Student: The target is the YorD domain-containing protein of bacteriophage SP-beta: MDIATAIHNLKPEYEFGIEYVVEDINGTLTLTWLQDIEDKPTDEEIDAKIIELQADWDNQEYVRERIKKYPSIEEQLDMQYWDSVNGTTTWADKIAEIKSAHPKT

The starting design is an 84-residue minibinder: MRFLSRRRIRRTARRQLRILERVLARTRSPYERGELEIMIAFAKLGASDSPEKQERFDALLEVPFGRKLVRKVDAVVRLAEARQ

Backbone model:
Amino acid sequence: MDIATAIHNLKPEYEFGIEYVVEDINGTLTLTWLQDIEDKPTDEEIDAKIIELQADWDNQEYVRERIKKYPSIEEQLDMQYWDSVNGTTTWADKIAEIKSAHPKT
Amino acid sequence: MRFLSRRRIRRTARRQLRILERVLARTRSPYERGELEIMIAFAKLGASDSPEKQERFDALLEVPFGRKLVRKVDAVVRLAEARQ
């Protein structure tokens, strides 16, 4: 597991490229915080989450199956656009459908 | 309508797209790759010669999701350029 995945699990309300960026340069991960945030996770919390997620990896086949079913990135952008224009939730509905078909085990 | 010219929008998006693709090529984290692929798909709209894709690009800028993508692309590109 890696820094960006750990931060996403600790702070799902944070968005990559808004609060933080992680760069992979020759195998070295460098975390950069883009904002001065009081409640950001510490390096120790991030490291502990990485270890936790690595231990759980083998139990996550359902995630790999879900990824195979997701619409393409281009299609997801189109869904987000039309949902905004039409006041609909087709993207969220599709994601929920996929998650229901491949539940966490 | 006031402009950034359409040519400047394309040029900027094409520069950012080249940088984002280089960043993606060296990035191994599945989560980071997913985020970069969304940014790349967005930049491809702005880089396109297609009037339809340029219109979709402009329309995304009018919603919060697209405005965040501009910020995300700017952040990733600036950090990548600083590493050179």

How does it sit on the target?

Tutor: All structures and binding changes here are computed predictions, not laboratory measurements. Binder Arg26, Arg28 and Ser29 hydrogen-bond to target Asp24 or Asp2. Helix 2 lies against target Ala4, Phe16 and Val22, while helix 4 forms salt bridges with target Glu15 and Glu23. The binder also meets a second target patch, from Ile73 to Ser84.

Student: What does R26Y/A41K do? Binder Arg26, in helix 1, bonds to the backbone of target Asp24, and binder Ala41, in helix 2, touches target Ile73.

Tutor: Predicted binding is greatly reduced, with no reliable placement of the binder. A lost hydrogen bond or a long, charged lysine beside isoleucine could be responsible.

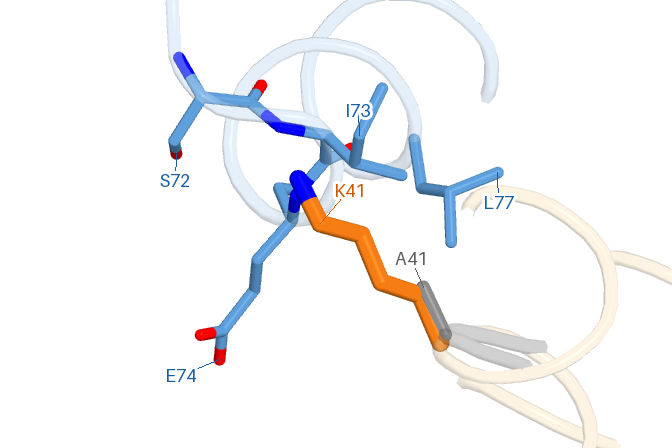
A41K overlaid on the earlier pose near target Ile73 and Leu77, with the old side chain gray, the new one orange and target residues blue. These views use one predicted model apiece and draw its polar contacts as dashes; the text goes by what most predictions agree on, which may be fewer bonds.

Student: And Y31F? Tyr31, in binder helix 2, rests against target Ala4, Thr5 and His8.

Tutor: The mutant ranks higher and becomes the best design so far. Phe31 contacts target Ala4, His8 and now Phe16. Dropping the hydroxyl probably lets the ring settle against this largely nonpolar surface.

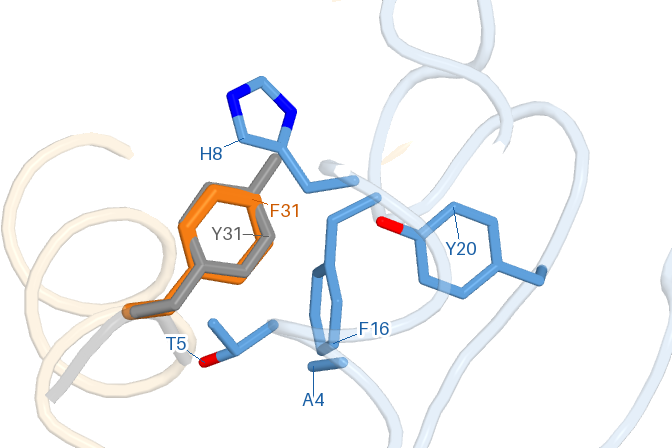
Y31F beside target Ala4, Thr5, His8 and Phe16.

Student: What about E32R/K68Q? Binder Glu32 touches target Ala4, Phe16 and Val22, near the similarly charged Asp2. Lys68, in binder helix 4, pairs with target Glu15 and touches Ile18.

Tutor: Together they are predicted to be very damaging, and the pose becomes uncertain. Arginine removes the like-charge pairing but still puts a charge on nonpolar residues, while glutamine cannot form a salt bridge. Either might matter.

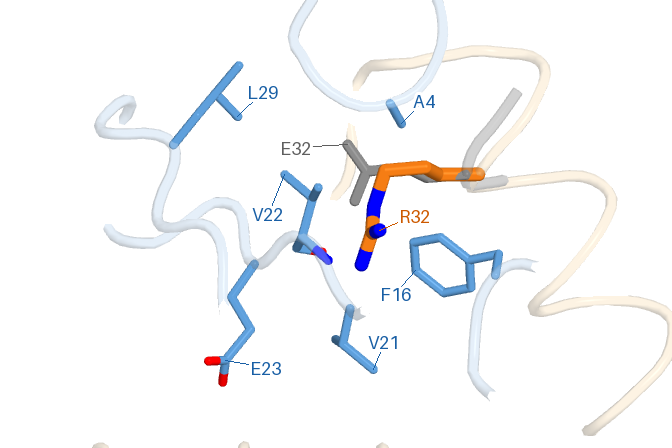
E32R overlaid on the earlier pose, with target Ala4, Phe16 and Val22.

Student: How does K72N/L79M/A80P fare in helix 4? Binder Lys72 bridges to target Glu15 and lies along Gly17 and Ile18. Binder Leu79 meets target Val21 and Thr32, and binder Ala80 grazes target Glu23.

Tutor: It ranks far lower, without a dependable pose. Proline may break the helix and asparagine gives up a charge, though the swaps cannot be judged separately.

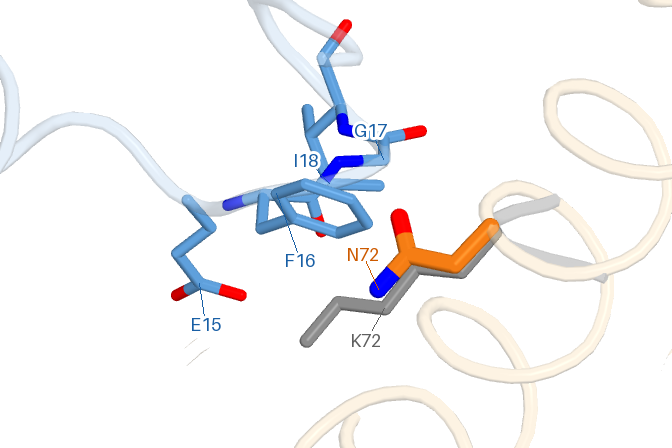
K72N placed on the earlier pose, near target Glu15, Gly17 and Ile18.

Student: E32L/K68V/R83Q replaces the glutamate over target Phe16, a lysine paired with target Glu15, and binder Arg83, which bridges to target Glu23 and touches Ile25. What happens?

Tutor: The combination is computed to be highly unfavorable, and its contacts are unclear. Leucine should suit a nonpolar patch, but removing those salt bridges may outweigh any benefit.

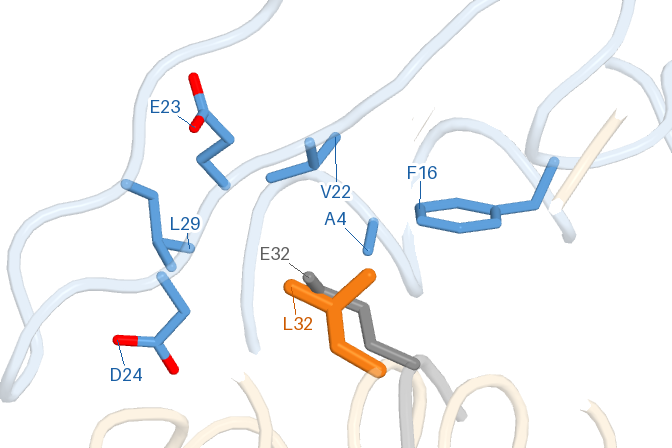
E32L among target Ala4, Phe16 and Val22.

Student: And E32L/K72L, which changes that same glutamate and the other lysine paired with target Glu15?

Tutor: Predicted binding is again sharply reduced, with no settled arrangement. Both Leu32 mutants also lose a partner for target Glu15, so neither shows whether leucine itself fits.

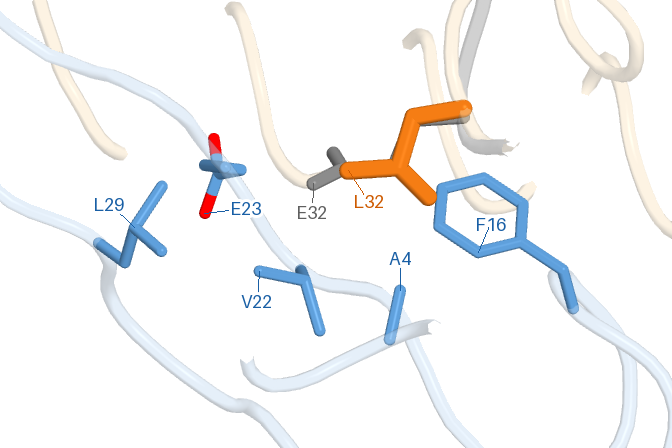
E32L superimposed on the earlier pose, by target Ala4, Phe16 and Val22.

Student: What of E32V/E52A? Binder Glu32 still faces target Phe16 near Asp2, while Glu52, in binder helix 3, has no consistent target contact.

Tutor: This pair is predicted to be advantageous and is carried forward with Y31F. Val32 rests on target Phe16 and Val22. Binder Arg26 shifts its hydrogen bond from target Asp24 to Asn26, and the adjoining binder loop gains contacts. Removing an acid from nonpolar surroundings near another acid is a plausible reason, although E52A may contribute.

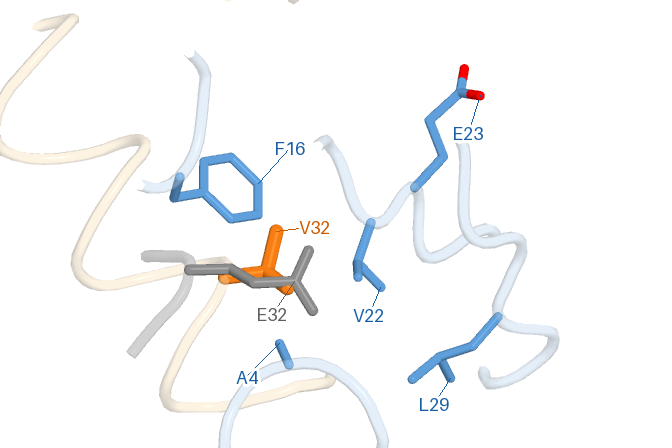
E32V facing target Ala4, Phe16 and Val22.

Student: How about R28Q/E35S/K68Y? Binder Arg28 hydrogen-bonds to target Asp24 and Asn26, binder Glu35 leans on target Phe16, and binder Lys68 pairs with target Glu15.

Tutor: It ranks far below the best design so far and cannot be placed reliably. Lost charge pairing or poorer coverage of target Phe16 could explain that.

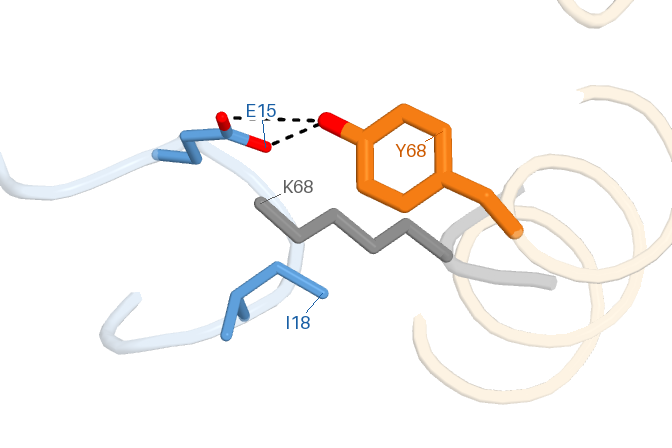
K68Y next to target Glu15 and Ile18.

Student: L79R/R83K alters the leucine on target Val21 and Thr32 and the arginine paired with target Glu23. How does it compare?

Tutor: It is computed to be strongly unfavorable. Yet both new residues form salt bridges with target Glu23, and Arg79 hydrogen-bonds to target Thr32. Elsewhere, binder Arg26 and Thr27 lose contacts. A charge against target Val21 may cost more than the new polar bonds return.

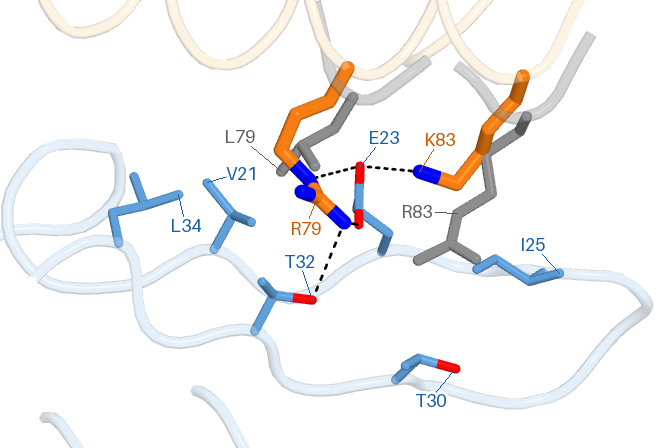
L79R/R83K with target Val21, Glu23, Ile25 and Thr32.

Student: And R26T alone? Binder Arg26 now touches target Ile25 and shares a backbone-to-backbone hydrogen bond with target Asn26.

Tutor: Predicted binding is essentially unchanged, and the swap is not kept. Thr26 preserves both interactions and also leans on target Asn26. A bond between backbones needs no particular side chain, which probably explains the tolerance.

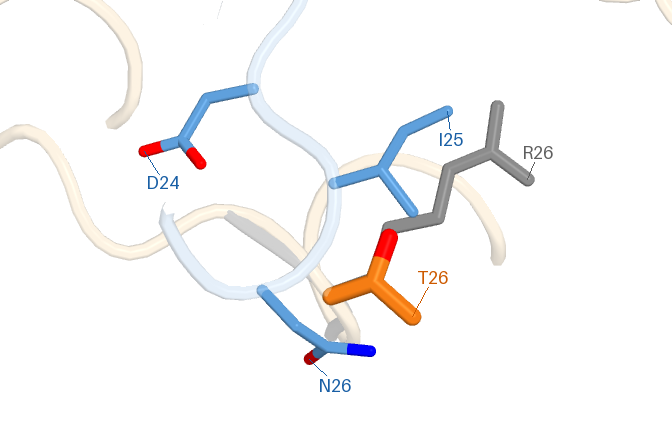
R26T alongside target Asp24, Ile25 and Asn26.

Student: What does T27E/V32I/A75L do? Binder Thr27 touches target Asp24, binder Val32 sits on target Phe16 and Val22, and Ala75, in binder helix 4, just brushes target Gly17, Val21 and Leu34.

Tutor: The mutant is predicted to be severely damaging, leaving the pose unresolved. Glu27 might repel target Asp24, though crowding from either larger nonpolar residue is also possible.

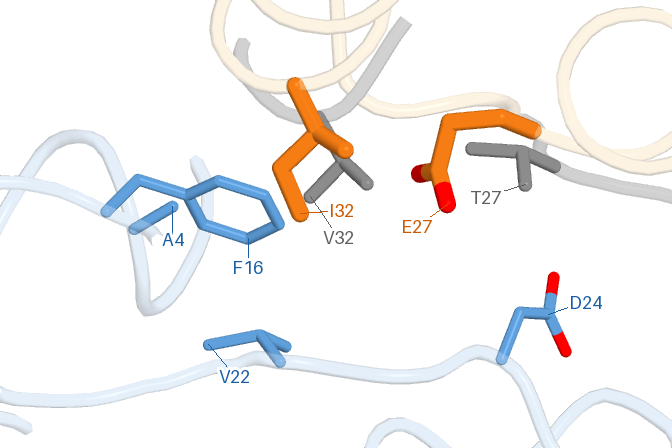
V32I and T27E near target Phe16, Val22 and Asp24.

Student: M39I/A75L repeats that alanine swap and changes Met39, which touches target Phe16 from binder helix 2. What follows?

Tutor: The pair is predicted to be tolerated, ranking about level, and is not adopted. Leu75 makes fuller contact with target Gly17, Val21 and Leu34, while Ile39 loses target Phe16. Gain and loss may cancel. Leu75 alone now seems a less likely cause of the previous drop.

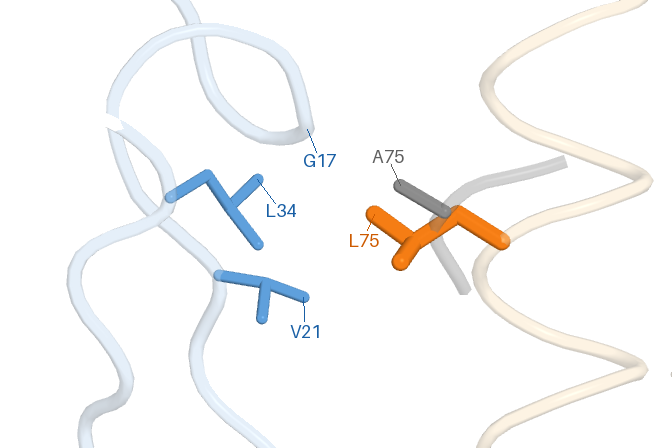
A75L against target Gly17, Val21 and Leu34.

Student: And S29P/R83K? Ser29, in the binder loop, hydrogen-bonds to target Asp2 and Asp24, and binder Arg83 pairs with target Glu23.

Tutor: Predicted binding stays about the same, so neither is carried forward. Pro29 nestles against target Asp2, Asp24 and Leu29, perhaps making up for the lost hydrogen bonds. Lys83 keeps the salt bridge, which points toward Arg79 as the trouble in L79R/R83K.

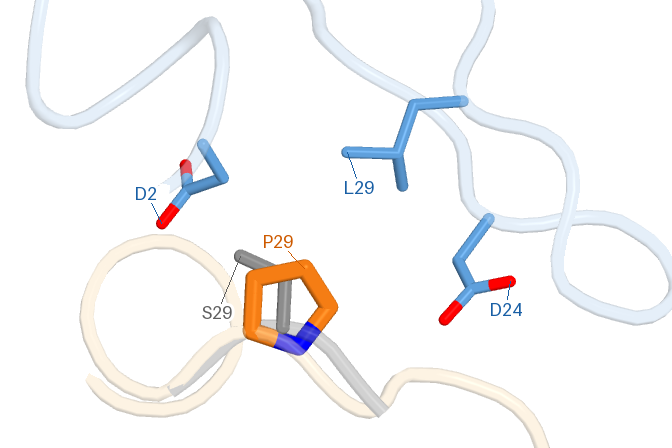
S29P with target Asp2, Asp24 and Leu29.

Student: What about L4S/V32M/L60A? Binder Val32 contacts target Phe16 and Val22. Neither leucine, in binder helices 1 and 3, has a stable target contact at this stage.

Tutor: Predicted binding is improved, making this the best design so far. Met32 reaches target Ala4 and Glu23 as well as Phe16 and Val22. Binder Arg26 returns its hydrogen bond to target Asp24, and binder Arg83 regains target Ile25. Long, flexible methionine plausibly fills the patch better than valine, but its effect is not isolated from the leucine swaps.

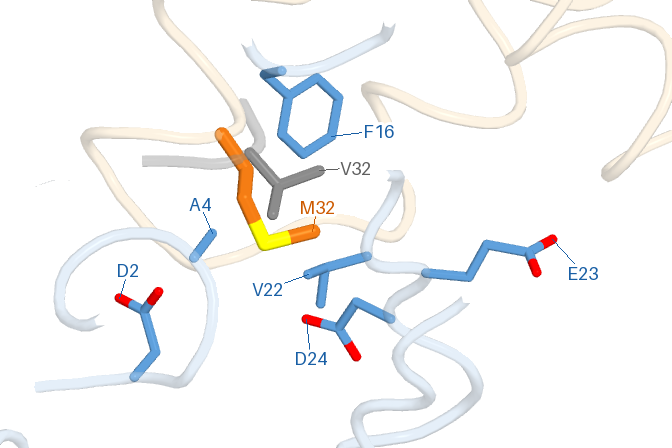
V32M amid target Ala4, Phe16, Val22 and Glu23.

Student: How does L79K fare, replacing only the leucine on target Val21 and Thr32?

Tutor: It ranks much lower, and no trustworthy pose emerges. Together with the Arg79 mutant, this suggests that the spot prefers nonpolar packing to a positive charge, despite target Glu23 nearby.

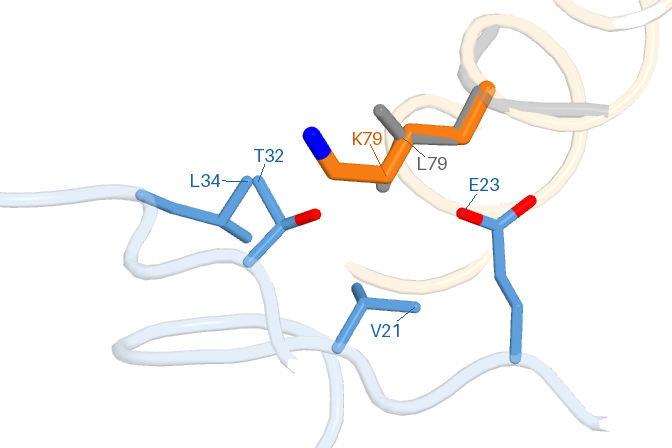
L79K overlaid on the earlier pose, near target Val21, Glu23 and Thr32.

Student: And R28L/K72L/A75I? Binder Arg28 and Lys72 form salt bridges with target Asp24 and Glu15 respectively, and binder Ala75 skims target Gly17, Val21 and Leu34.

Tutor: The set is computed to be very unfavorable, with no clear docking. Leucine can replace neither salt bridge, a likely cost, and branched isoleucine may also fit poorly.

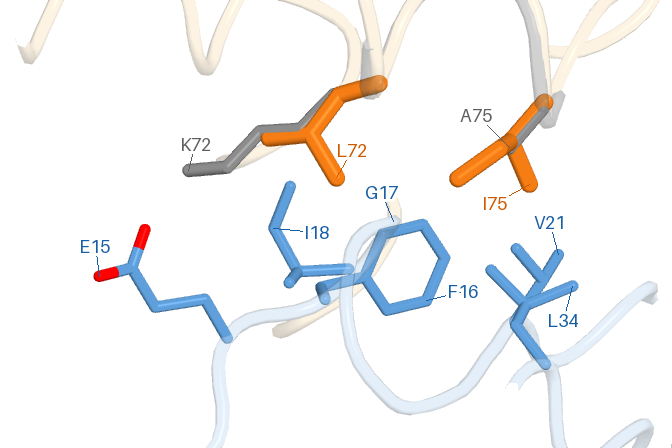
K72L and A75I laid on the earlier pose, with target Glu15, Ile18, Val21 and Leu34.

Student: What does K72T do by itself, at the lysine lying along target Glu15, Gly17 and Ile18?

Tutor: Predicted binding is steeply reduced, and the binder's position becomes uncertain. Threonine has neither lysine's reach nor its charge. Every mutant replacing Lys72 ranks far lower, consistent with an important salt bridge to target Glu15.

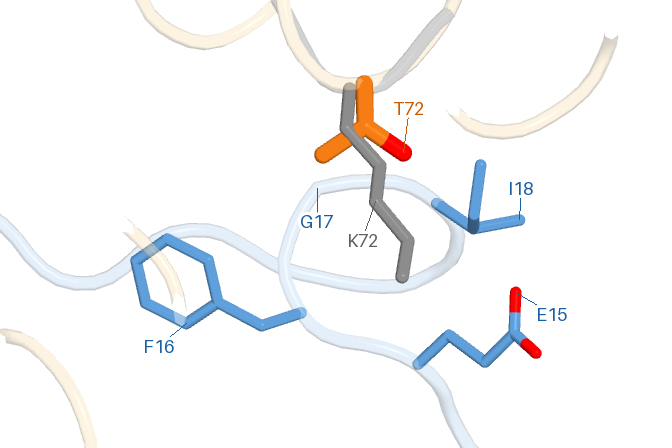
K72T beside target Glu15, Gly17 and Ile18.

Student: And R26I/E35M? Binder Arg26 bonds to the backbone of target Asp24 and touches Ile25, while binder Glu35 rests on target Phe16.

Tutor: This mutant is predicted to be highly damaging, and there are no reliable contacts to explain why. The tolerance of Thr26 casts some suspicion on losing Glu35, but that was a different side chain in an earlier design.

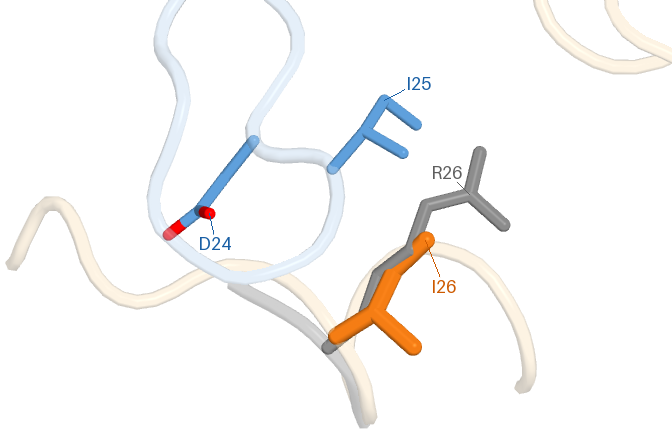
R26I set onto the earlier pose, by target Asp24 and Ile25.

Student: Which design is best overall?

Tutor: The one carrying L4S/Y31F/E32M/E52A/L60A relative to the start. It ranks far higher than the starting design, and its interface is confidently predicted.

Its sequence is: MRFSSRRRIRRTARRQLRILERVLARTRSPFMRGELEIMIAFAKLGASDSPAKQERFDAALEVPFGRKLVRKVDAVVRLAEARQ

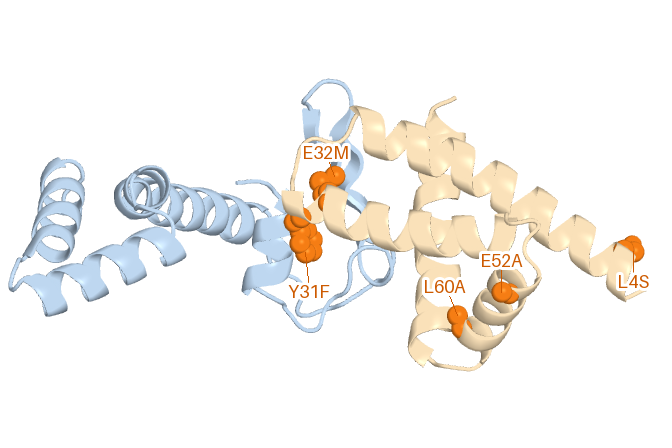
The whole final complex, with the target pale blue, the binder pale orange and side chains that differ from the start as orange spheres.

Student: So what does this target want from a binder?

Tutor: The predictions favor a nonpolar center over target Ala4, Phe16 and Val22. That means phenylalanine at binder position 31 and apparently methionine at 32, with binder Glu35 and Met39 also covering target Phe16. The second target patch, around Ile73, is absent from the final interface.

Along helix 4, they favor positive side chains facing the target's acids: most clearly Lys72, and probably Lys68, for target Glu15, and arginine or lysine at 83 for target Glu23. Between them, Leu79 supplies nonpolar packing on target Val21. In the binder loop, Arg28 and Ser29 engage target Asp24 and Asp2, though proline is tolerated at 29, as is threonine at nearby 26.

They argue against replacing Lys72 or putting a positive charge at 79. Proline within helix 4, an acid at 27, arginine at 32 and replacing Arg28 or Glu35 are also suspect, but that evidence comes only from combined swaps.